# Side-chain replacements in a minibinder against an Atheliaceae glycopeptide

The target is a glycopeptide from Atheliaceae.

Target sequence: MVRLSTSIFTVLSILCTTASAGHSISVNNQCGYGTPTLSAPFTNGQPTNIAGGYSSSGDLTGFIIYLQNGNQCGANGENCLILEGTLNNGYSSVDISKIPPHSFNSPLAFSYTNGAGGRSCNSASCQCDYAAFCKTDDYGAQVGSPDPNASITVTFC

Starting binder sequence: MKIEIKKDSENRARIIIYFEDGSELHIYLERDKKTGKWFLAQAKYFRKDGTHVNFFKEFLKNL

Computed backbone of the complex, before any changes:
Amino acid sequence: MVRLSTSIFTVLSILCTTASAGHSISVNNQCGYGTPTLSAPFTNGQPTNIAGGYSSSGDLTGFIIYLQNGNQCGANGENCLILEGTLNNGYSSVDISKIPPHSFNSPLAFSYTNGAGGRSCNSASCQCDYAAFCKTDDYGAQVGSPDPNASITVTFC
Amino acid sequence: MKIEIKKDSENRARIIIYFEDGSELHIYLERDKKTGKWFLAQAKYFRKDGTHVNFFKEFLKNL
């Protein structure tokens, strides 16, 4: 009974992890303050606490992520630095943005777990066109991946 | 409504839609260097004052 239960659970766990390919967002908040927050069409624009991460077997389209602290940020990341992106099976893209009404509030970084790269914005003067979008043509801040299971780690501070 | 295709570099392009109210939708395209294929990477909506609107919520209200 124990051997059979363990074998079934282990096989199902392995099959579930390999068969339920998808996208994940892991969060590492090192600031000692704040609430990692996601807003997206798939949450109907409702700010969602993602301190424990967020994952889906489907596409994660059009999300933003910011570090809320009290009432510092608007519901759409106003007054705060945002990570923005799409993780989908065809092509994923993620960047950090301080295009108004966004602005630096806390250090924010991301990286793809598959090694496709990432960016860090560690100050209000972080490099435009690399660390963050400051204007509409700052493409250098954008990091893409064709991985159908592209996933990211988001670090605050 | 006006549409512009702007190639920002060898592997980066935008489709820019200019609306009559002065707002803009920028559709960001990225080329995979390995395969040469173009993909839709992101879309960003900007009010006439240049401010960014997340996930098209404001844009969709105008449709």

All structures and outcomes here are computed predictions, not measurements.

## Strand 2, a loop and the helix

In step 1, R12K leaves predicted binding on par with the starting design, which remains the template, the best design so far. On strand 2, arginine and lysine both lie against target Y139 and hydrogen-bond to its backbone, so either long, cationic side chain seems to serve.

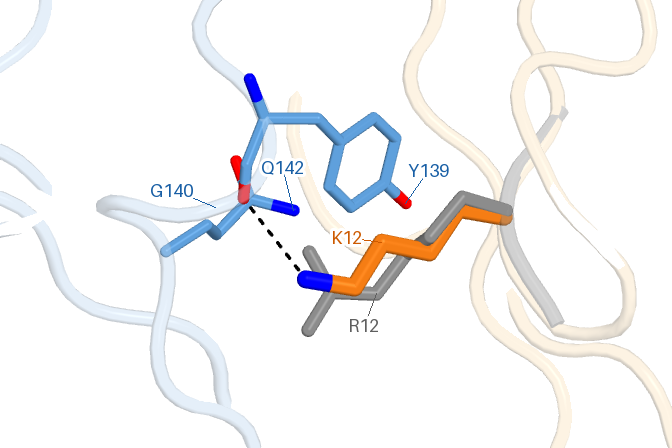
R12K beside target Y139, G140 and Q142, with the old side chain gray, the new one orange and target residues blue. Throughout, dashed lines are the polar contacts of just the one model drawn; the description keeps to bonds found in a majority of the models.

Step 2, E20D, is predicted to be binding-neutral, and the template stays. Neither acid keeps a lasting contact with the target from this loop, which probably explains why shortening the side chain matters little.

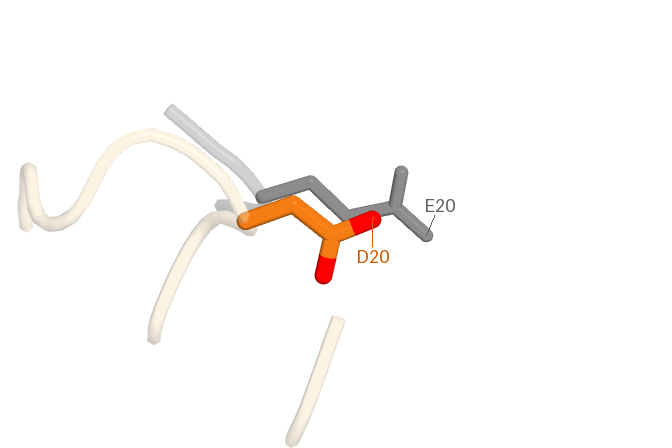
E20D, with no target residue near enough to be drawn.

Introducing K57R in step 3 is predicted to raise binding greatly. The helix lysine only grazes target N44, whereas arginine rests against target S39 and I64 and hydrogen-bonds to target S39 and the backbone of target A75. Its broad guanidinium group, rich in donors, plausibly anchors the helix. K57R enters the template.

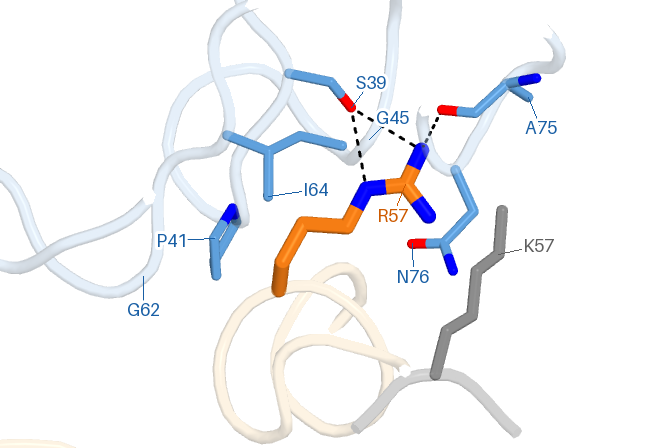
K57R, with the old binder laid onto the new pose, among target S39, P41, G62, I64, A75 and N76.

## Strands 2, 4 and 5

What R12L/H52W does in step 4 is sharply reduce predicted binding. In the template, binder R12 hydrogen-bonds to the backbone of target Y139 and Q142, while H52 on strand 5 touches target I99 and bonds to target H102 and the P100 backbone. Leucine has no side-chain donor and tryptophan may be too bulky, but the variant cannot be placed reliably, so neither explanation can be checked.

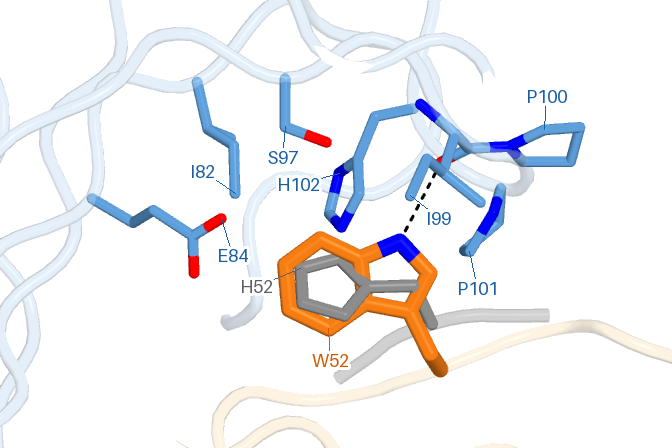
H52W near target E84, I99, P100 and H102.

In step 5, A13I/L40H is expected to weaken the complex severely. Binder A13 on strand 2 makes a backbone hydrogen bond to target Y139, and L40 on strand 4 only brushes target Y91. A branched residue at 13 or a polar one at 40 might disturb the binder's sheet, though no dependable model of the complex emerges to show it.

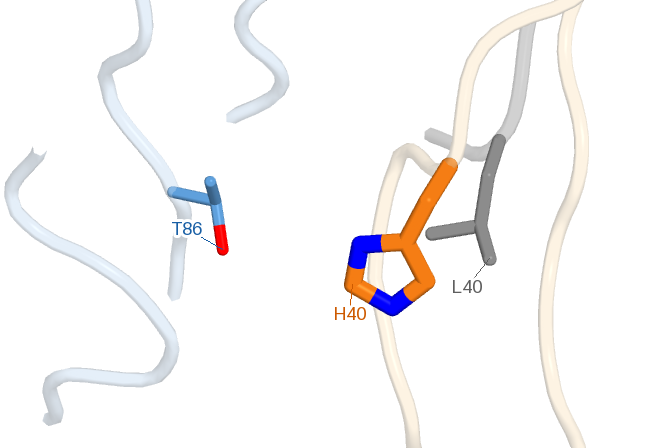
L40H beside target T86.

## The helix and the sheet face

The Q42N/K61L variant of step 6 is predicted to bind more strongly. On strand 4, the shorter amide gives up contact with target E84, keeps its hydrogen bond to target D95 and adds one to target Q142. On the helix, lysine meets only target G45, while leucine also covers target P41 and N44, and its nonpolar side chain should suit the proline ring. Either replacement may be responsible, and both join K57R in the template.

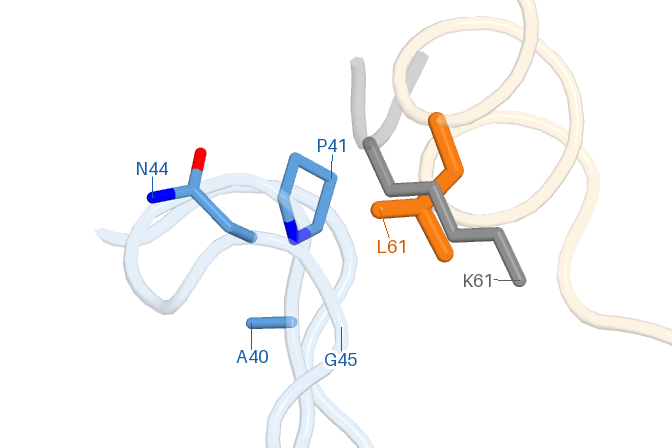
K61L beside target A40, P41, N44 and G45.

In terms of predicted binding, F39H in step 7 roughly matches the template, which is retained. Both rings lie against target Y91 from strand 4, suggesting that this contact tolerates a smaller, more polar aromatic group.

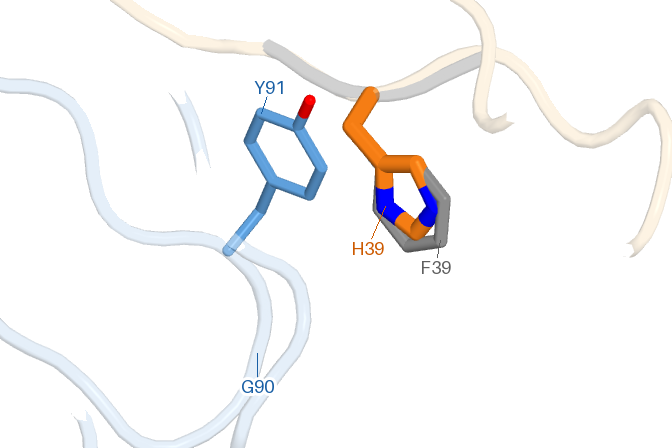
F39H beside target G90 and Y91.

For this binder, R12K/E30Q in step 8 is predicted to hinder binding. The new residues still touch target Y139 and Y91, respectively. However, position 12 loses its hydrogen bonds to the backbone of target Y139 and Q142, and position 30 on strand 3 loses its bond to target Y91. The neutral result in step 1 casts suspicion on E30Q, but lysine keeps a backbone bond in that earlier setting, so both may contribute here.

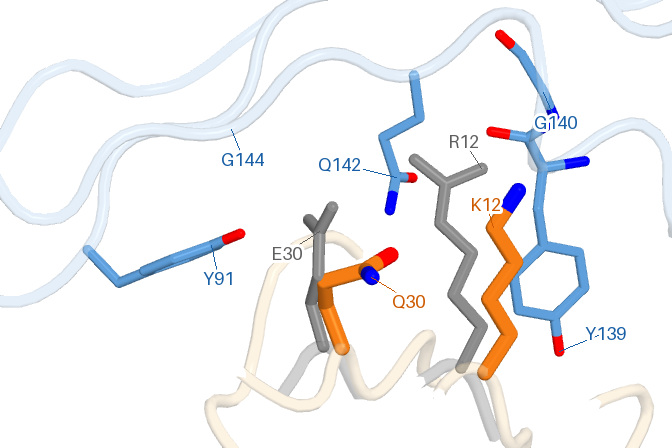
R12K/E30Q near target Y91, Y139 and Q142.

Introducing L40F/F46S in step 9 is expected to lower binding greatly. Of these strand 4 positions, 40 stays marginal, only skimming target T86 and Y91. Binder F46 lies against target I99 and T136, whereas serine holds no stable contact. Lost nonpolar packing is a likely cause, although the replacements are not tested separately.

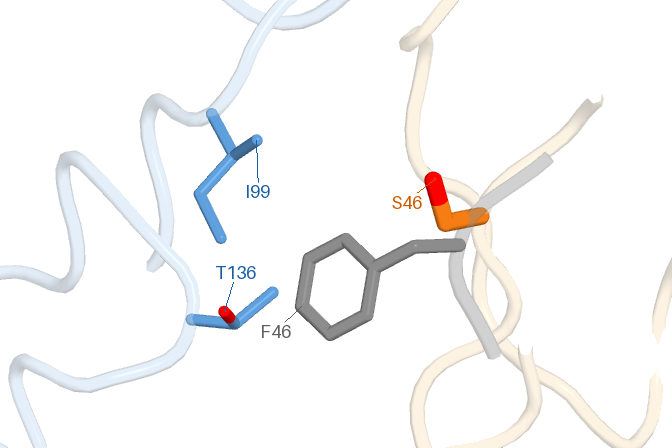
F46S beside target I99 and T136.

The computed effect of R12Q/R57E in step 10 is a large drop in binding. Glutamine still touches target Y139 but loses the arginine's bonds to the target backbone. Glutamate keeps a hydrogen bond to target S39 and engages target A40, yet forfeits the bond to target N76 and the packing against target P41, G62 and I64. Arginine's reach and donor groups may matter at both positions.

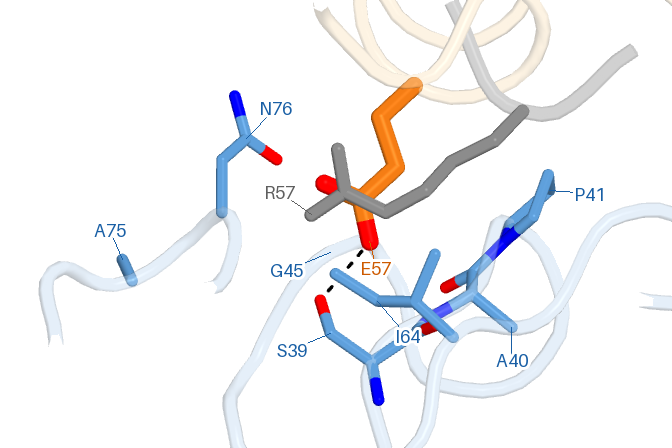
R57E among target S39, A40, P41, I64 and N76.

In step 11, H52A is expected to leave the strength of the complex about unchanged, and it is not carried forward. Alanine loses a hydrogen bond to target E84 but preserves contact with target I99 and the backbone pairing with target P100. The main chain therefore appears to do the essential work here, which leaves open whether tryptophan's bulk is at fault in step 4.

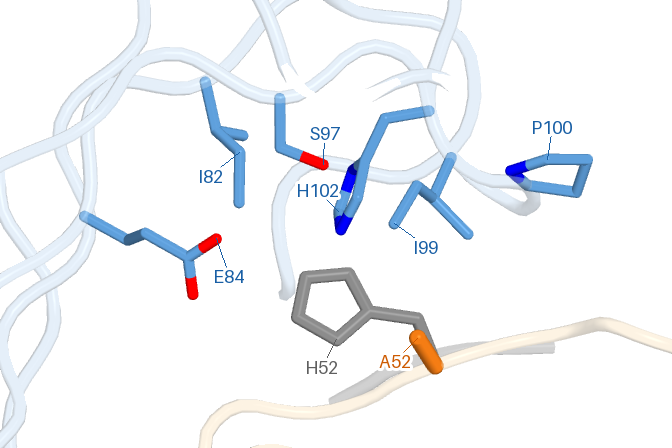
H52A near target E84, I99, P100 and H102.

The E30Q/F56M variant of step 12 is predicted to bind less strongly. Glutamine again lacks the hydrogen bond to target Y91, and on the helix, methionine only grazes target T61, where phenylalanine sits in contact. A carboxylate is a better acceptor for a tyrosine hydroxyl than an amide is, which fits both E30Q variants, although neither isolates it.

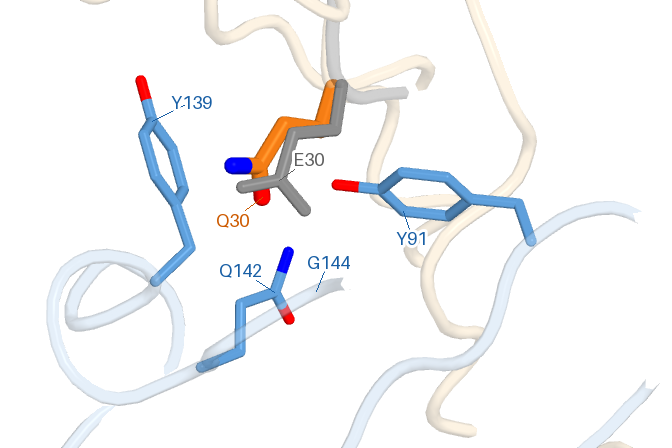
E30Q near target Y91, Y139, Q142 and G144.

In step 13, F56L leaves modelled binding level with that of the template, which stands. Leucine maintains the contact with target T61, so an aromatic ring seems unnecessary as long as a nonpolar side chain reaches this surface.

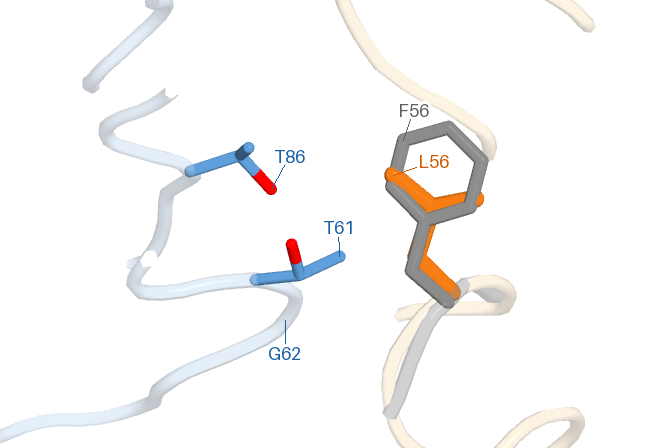
F56L beside target T61, G62 and T86.

Step 14, K44V/L60H, is predicted to hinder binding severely. Binder K44 on strand 4 forms salt bridges with target E84 and D95 and leans on target F133, while L60 on the helix covers target P41 and T61. Valine cannot pair with the acids, and histidine makes a nonpolar contact more polar. Either could be costly, but the variant's placement is too uncertain to tell.

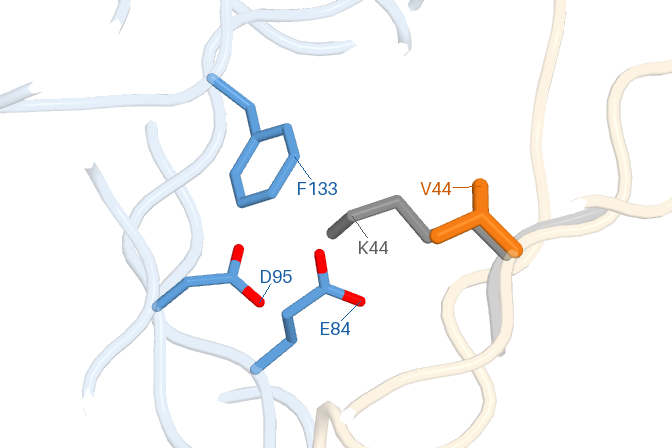
K44V, with the variant laid onto the earlier design's pose, near target E84, D95 and F133.

## Strands 2, 3 and 4

Introducing R14N/A41T in step 15 is predicted to lower binding substantially. On strand 2, asparagine retains the arginine's contact with target Y139 but no longer reaches target D137, and binder R12 also stops resting on target Y139. On strand 4, threonine touches target Y91 as alanine does. Removing a positive charge near an aspartate may hurt, as may branching at position 41, but these modest contact changes do not fully explain so large a loss.

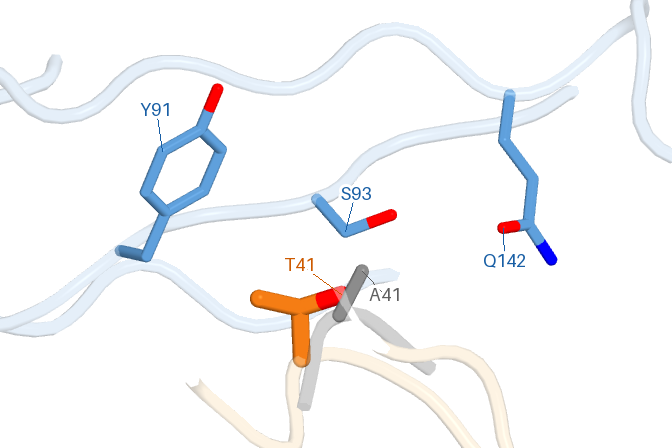
A41T beside target Y91, S93 and Q142.

What H26Q does in step 16 is leave predicted binding essentially as it was, and the template is kept. Both residues lie against target T136 from strand 3, so a polar side chain of similar reach appears sufficient.

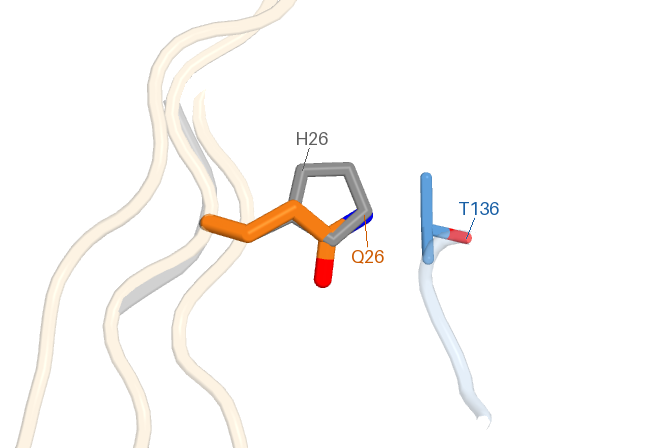
H26Q beside target T136.

## The whole interface

The best design is Q42N/K57R/K61L. It is predicted to bind far better than the starting design, and its interface is modelled with confidence.

Final binder sequence: MKIEIKKDSENRARIIIYFEDGSELHIYLERDKKTGKWFLANAKYFRKDGTHVNFFREFLLNL

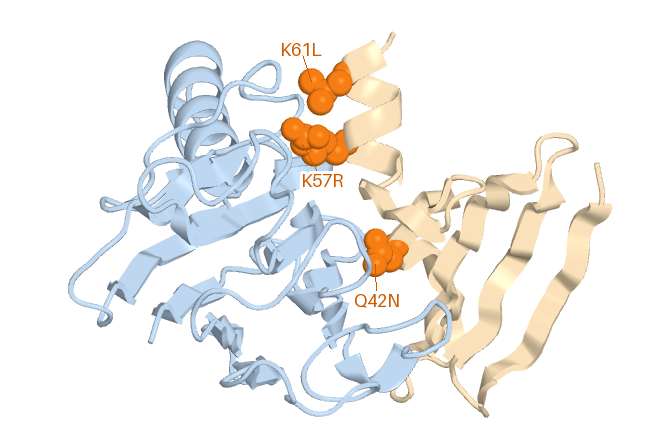
The final complex, with the target pale blue, the binder pale orange and the Q42N/K57R/K61L side chains as orange spheres.

The predictions favor arginine at binder position 57 most clearly, where it hydrogen-bonds to target S39 and N76 and lies against target P41, G62 and I64. Around it, they favor nonpolar helix residues over target P41 and T61: phenylalanine or leucine at 56, and leucine at 60 and 61. The support for binder L61 is shared with N42, whose short amide links target D95 and Q142.

On the sheet, the evidence for what to keep comes from paired replacements. It favors a lysine at 44 facing target E84 and D95, a large hydrophobic residue at 46 against target I99 and T136, a carboxylate at 30 for target Y91, and arginines at 12 and 14 around target Y139. The binder tolerates E20D, H26Q, F39H and H52A individually, without predicted gain. The predictions disfavor combinations that remove or reverse the interface charges, shrink binder F46, add bulk at binder positions 13, 41 or 52, or put a ring at position 40.